# Designing a minibinder against a hemerythrin-like protein

The target is a hemerythrin-like domain-containing protein from Alphaproteobacteria.

Target sequence: MKAIDIIRDEHRALAAVLRAMEFTVAGVRAGRFAPDFRLFAMLVDYIVRVPEESHHPKEDEVLFPLVRAACPEVEPILDELEAQHQAGEAHIQELGMALIHWQAVGDPGFARFAAVVGRYLSFEWAHIELEESRLLPLLEARLAPAARAAVDAAFAANADPWRGRDGEFDALFSAIVAATPAPMGLGGPAGRG

Starting binder sequence: SRREQLEELREAFVKLIKKIDRKGIKLSEKAEKLIDEIKEELKDDSGNPKEIRRLFYKVNIEL

Modelled complex:
Amino acid sequence: MKAIDIIRDEHRALAAVLRAMEFTVAGVRAGRFAPDFRLFAMLVDYIVRVPEESHHPKEDEVLFPLVRAACPEVEPILDELEAQHQAGEAHIQELGMALIHWQAVGDPGFARFAAVVGRYLSFEWAHIELEESRLLPLLEARLAPAARAAVDAAFAANADPWRGRDGEFDALFSAIVAATPAPMGLGGPAGRG
Amino acid sequence: SRREQLEELREAFVKLIKKIDRKGIKLSEKAEKLIDEIKEELKDDSGNPKEIRRLFYKVNIEL
Repeated sequence: MKAIDIIRDEHRALAAVLRAMEFTVAGVRAGRFAPDFRLFAMLVDYIVRVPEESHHPKEDEVLFPLVRAACPEVEPILDELEAQHQAGEAHIQELGMALIHWQAVGDPGFARFAAVVGRYLSFEWAHIELEESRLLPLLEARLAPAARAAVDAAFAANADPWRGRDGEFDALFSAIVAATPAPMGLGGPAGRG
Repeated sequence: SRREQLEELREAFVKLIKKIDRKGIKLSEKAEKLIDEIKEELKDDSGNPKEIRRLFYKVNIEL
């Protein structure tokens, strides 16, 4: 299914950003490099915008309604995922404020930011794993051919409305990769503090 | 609360401006415009904290 490939590709991109965030926080904590607030702003901007503005709309507005109708056995998984989409808003708000606080107060703000990042990463990894290990394999095993075709047709019908927004986020992703220190990204080492 | 978030953002904004001045950071035209937008959004209690935080991210990307 093309729709599942799109969702998996978006999970891979988000996972790469989560790893870049984890790597960058760990480096700052260890003193391997100084904080790069431009990089952290790009990481946070991606994390706060891409799920809400690009990824979840594809799921909540297109994928989930169609598969709920065609495959009633997925309903408990979809209910949990939709609840997690709602719960994620508070995590994203906390993350954004923690970054702004850290930049404002300097070094004393890092511990709060790192703790918020840790909680967000745990939440978001569990969310991605529920989709990747339970929802998507079940859809691949249980959706009838007609339902698969309907989901793919619905994704194709929405491709033009999504294209501009997804292109902006692809550019942000590329900027993150370019700025993240090696080996996680393509960037040079941040200055050592 | 929304009011508490706005107050925290006002405090962060004051500290950001002081840091820019203290370090002699040269602002691009885009960064200056974004900073003016943050100031306007924080002027009273009508601002949206989520949108103001997004402006902060954009400023940092421009610095």

All structures and outcomes here are computed predictions, so experiments might show something different.

## Variant 1

Q: What does L to N at position 9, in the binder's first helix, do?

A: The variant ranks far worse than the starting design. Binder L9 rests against target M97 and I100, whereas asparagine only grazes I100. A polar amide probably suits this greasy patch poorly, and new contacts elsewhere do not compensate.

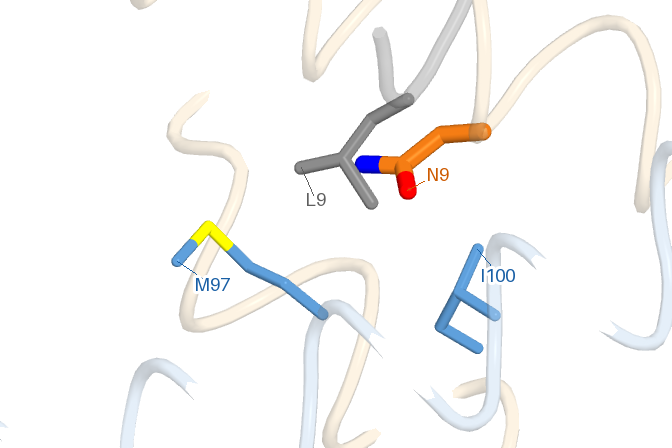
L to N at position 9 beside target M97 and I100, with the old side chain gray, the new one orange and target residues blue. Here and below, any dashes link polar atoms that lie close in one sampled model; a bond that most other predictions lack is treated as absent in the text.

## Variant 2

Q: How does K to Q at position 58, in the binder's third helix, fare?

A: The modelled interaction gets stronger, and this variant becomes the current lead. Lysine has no steady partner, while glutamine hydrogen-bonds to target D45, which may explain the gain. Binder Q5 also settles against target Q93.

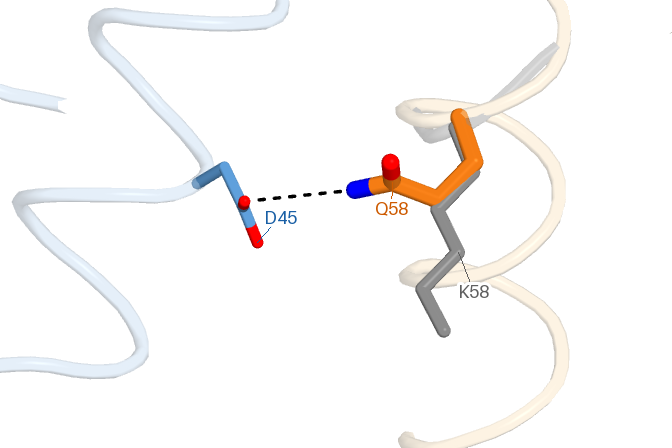
K to Q at position 58, with target D45.

## Variant 3

Q: What follows from I to V at position 61, near the binder's C-terminus?

A: The variant is predicted to bind much more weakly than the current lead. Valine keeps the backbone hydrogen bond to target R38 but loses isoleucine's packing against A41 and M42, probably because it is shorter. The bond from binder Q58 to target D45 also disappears.

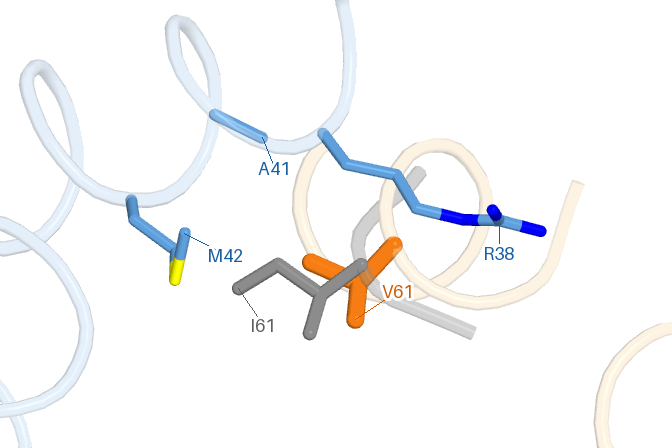
I to V at position 61, with target R38, A41 and M42.

## Variant 4

Q: What happens with A to W at position 12, in the first helix?

A: It ranks better and is carried forward. Alanine scarcely reaches target I100 and A104, while tryptophan lies across M97, I100, H101 and A104. Covering this largely nonpolar surface seems to outweigh losing binder Q5's hydrogen bond to target Q93 and binder E8's salt bridge to target R112.

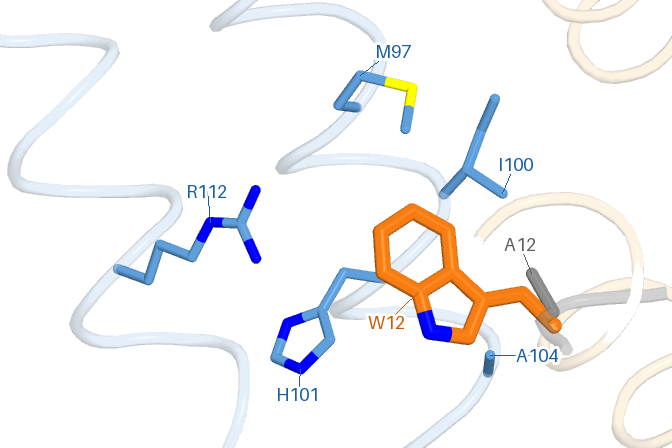
A to W at position 12, with target M97, I100, H101, A104 and R112.

## Variant 5

Q: How does R to K at position 54, in the third helix, compare with the current lead?

A: The substitution is predicted to be very damaging. Arginine lies against target R49 despite their like charges, and lysine instead forms a salt bridge with target E53. That exchange looks favorable, so the contacts do not explain the result.

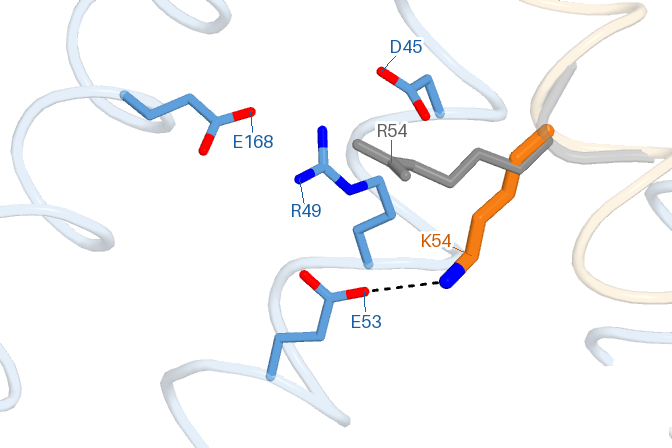
R to K at position 54, with target D45, R49 and E53.

## Variant 6

Q: What is the effect of F to M at position 56, in the third helix?

A: The modelled interaction gets much weaker. Both side chains touch target I100, but binder Q5, L9 and K15 lose their packing against target M97, I100 and A104, respectively. Although Q5 regains its hydrogen bond, the losses suggest that the rigid ring helps position the binder's first helix.

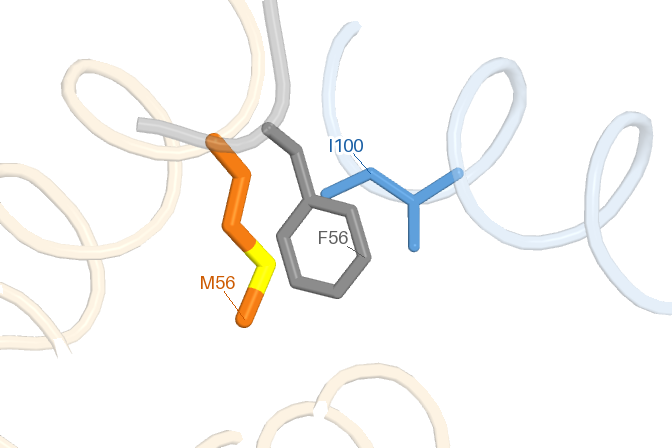
F to M at position 56, with target I100.

## Variant 7

Q: What does R to V at position 54 do?

A: It ranks far worse. Arginine leans on target R49, but the valine variant cannot be placed reliably, so its contacts are unknown. Since lysine also fares poorly, arginine may offer something beyond charge, perhaps its reach or its flat guanidinium group.

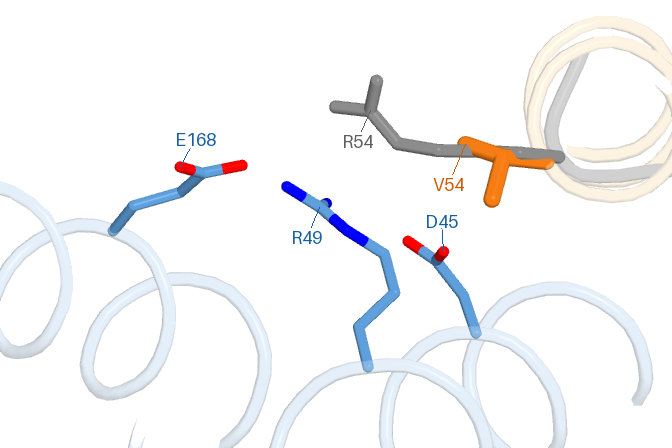
R to V at position 54, with target D45, R49 and E168.

## Variant 8

Q: How does Y to F at position 57, in the third helix, fare?

A: The substitution is predicted to be tolerated, ranking about the same, and the current lead keeps tyrosine. Either ring nestles among target V44, D45, V48, G96, L99 and I100, so the hydroxyl appears to add little.

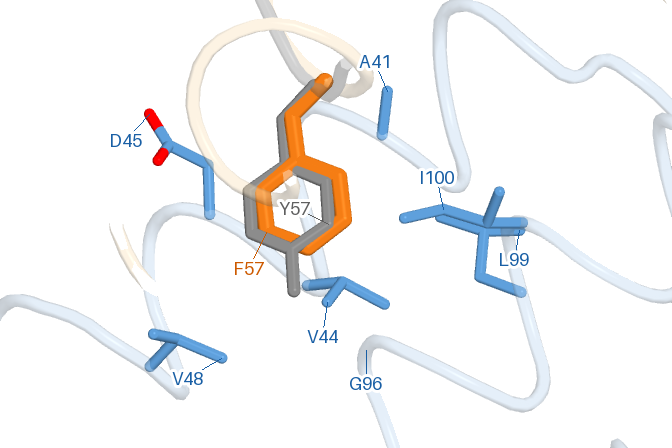
Y to F at position 57, with target V44, D45, V48, G96, L99 and I100.

## Variant 9

Q: What comes of I to A at position 61?

A: This variant is predicted to bind more weakly. Alanine touches target F37 and R38, giving up the backbone hydrogen bond to R38 and the packing against A41 and M42. The binder's third helix gains other contacts while its first helix loses some, suggesting that the small side chain lets the binder shift.

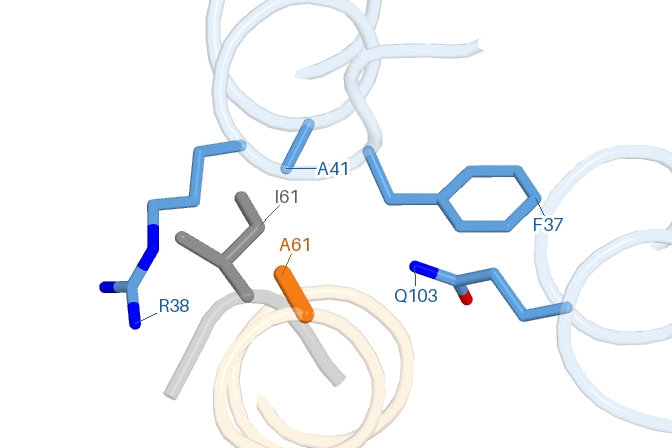
I to A at position 61, with the old binder laid onto the new pose beside target F37, R38, A41 and Q103.

## Variant 10

Q: What happens with Q to S at position 5, early in the first helix?

A: The result ranks far worse than the current lead. Glutamine lies along target Q93 and M97, whereas serine just brushes Q93. Both are polar, so the lost length is the likely cause.

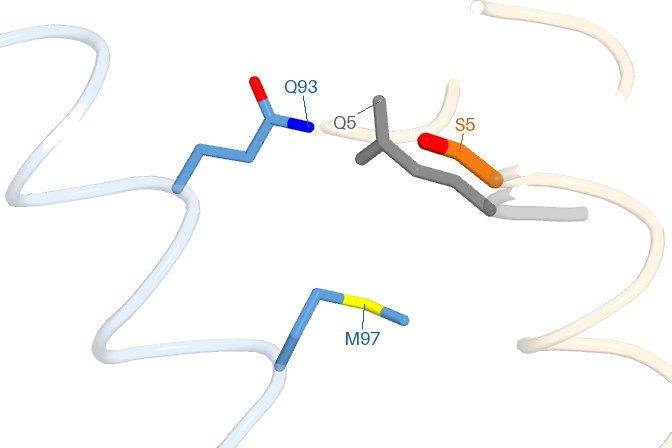
Q to S at position 5, with target Q93 and M97.

## Variant 11

Q: How does I to R at position 61 turn out?

A: The modelled interaction gets much weaker. Arginine keeps the contacts with target R38 and M42 and adds a salt bridge to D45, but leaves A41. Binder Q5 also loses its packing against target Q93. Taken with valine and alanine, this suggests that isoleucine's nonpolar fit matters more than an added charge pair.

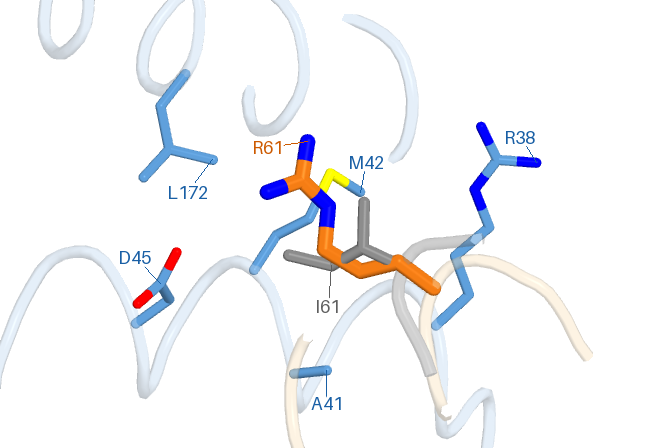
I to R at position 61, with target R38, A41, M42 and D45.

## Variant 12

Q: What is the effect of L to E at position 9?

A: It is predicted to be very damaging. Leucine's packing against target M97 and I100 shrinks to a glancing touch of M97, and binder E8 and W12 lose their hold on that methionine too. New contacts from binder F13 and L16 do not compensate. As with asparagine, a polar group seems ill suited to this patch.

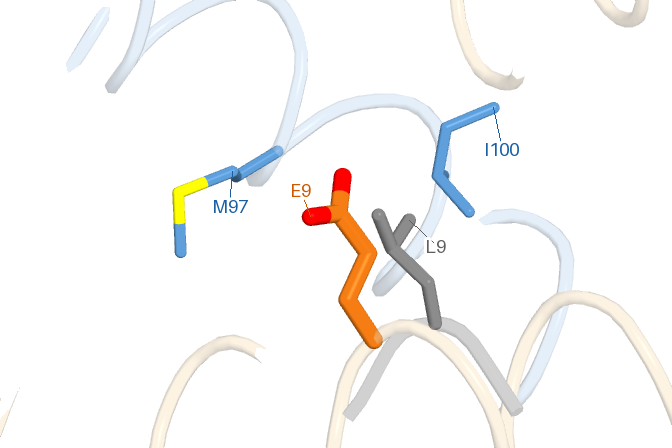
L to E at position 9, with target M97 and I100.

## Variant 13

Q: Where does Y to W at position 57 leave the design?

A: It ranks far worse. Tyrosine sits between the target stretches carrying V44 and I100, while the tryptophan variant's placement is too uncertain to assign contacts. Since phenylalanine is tolerated, the larger ring may simply not fit.

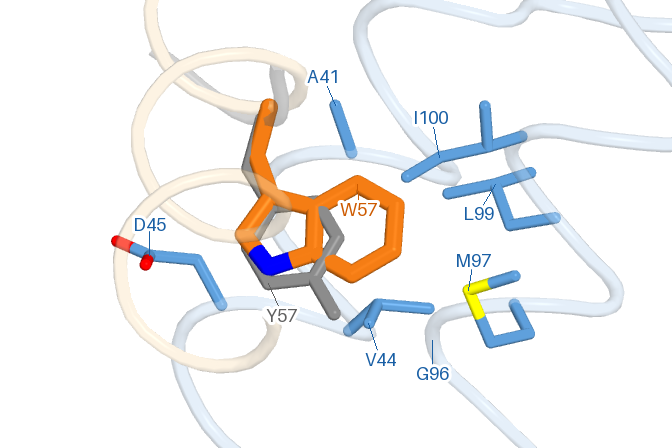
Y to W at position 57, with target A41, V44, D45, G96, M97, L99 and I100.

## Variant 14

Q: What follows from N to T at position 60, in the third helix?

A: The variant is predicted to bind more tightly and becomes the current lead. Threonine keeps asparagine's hydrogen bond to target Q103 and adds packing against F37, A41 and Q103. Its pairing of a hydroxyl with a methyl group probably suits this partly polar, partly greasy spot.

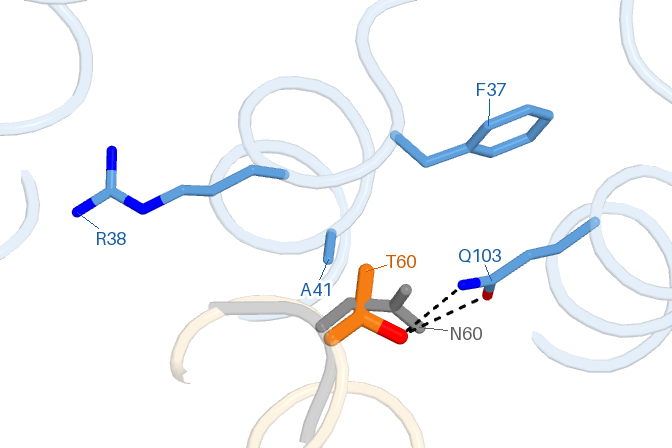
N to T at position 60, with target F37, R38, A41 and Q103.

## Variant 15

Q: How does E to L at position 8, in the first helix, fare?

A: The modelled interaction is essentially unchanged, and the current lead keeps glutamate. Both side chains rest against target M97, so a more hydrophobic residue apparently adds little here.

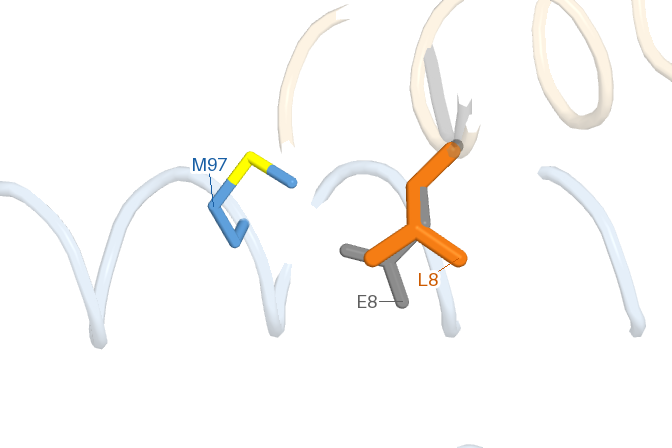
E to L at position 8, with target M97.

## The final design and what the target wants

The best design overall is variant 14, which ranks far better than the start and has a confidently predicted interface. It combines K to Q at position 58, A to W at position 12 and N to T at position 60.

Final binder sequence: SRREQLEELREWFVKLIKKIDRKGIKLSEKAEKLIDEIKEELKDDSGNPKEIRRLFYQVTIEL

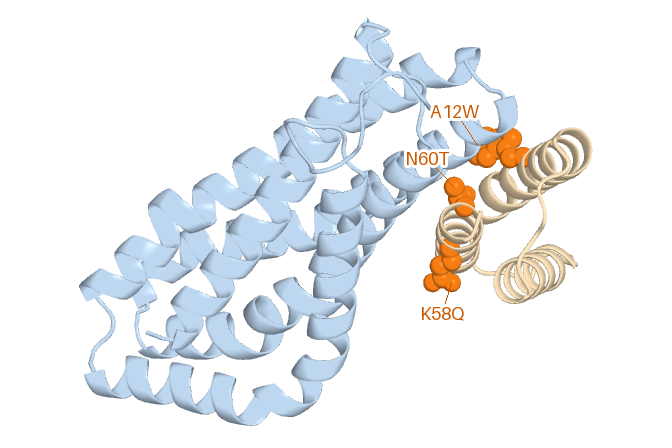
The whole final complex, with the target pale blue, the binder pale orange and side chains that differ from the start as orange spheres.

The predictions favor nonpolar cover over target M97, I100 and A104. The binder's first helix supplies it through leucine at 9 and a large aromatic at 12, helped by glutamine's reach at 5. Position 8 accepts either glutamate or leucine.

On the binder's third helix, they favor phenylalanine at 56, tyrosine or phenylalanine at 57, threonine at 60 and isoleucine at 61, which extend the packing toward target F37, A41 and M42. Arginine is preferred at 54 and pairs with target E53 in the final model. Glutamine is favored over lysine at 58, although its bond to target D45 is not among the final contacts. Binder K50 forms salt bridges with target E52 and E89, and binder R53 lies along the target helix from Q93 to I100, but neither position is varied.

The predictions argue against polar residues at binder position 9, shorter side chains at 5 or 61, lysine or valine at 54, methionine at 56, tryptophan at 57 and arginine at 61. A new salt bridge alone is no assurance of improvement: the favored substitutions keep their own position's contacts and add to them.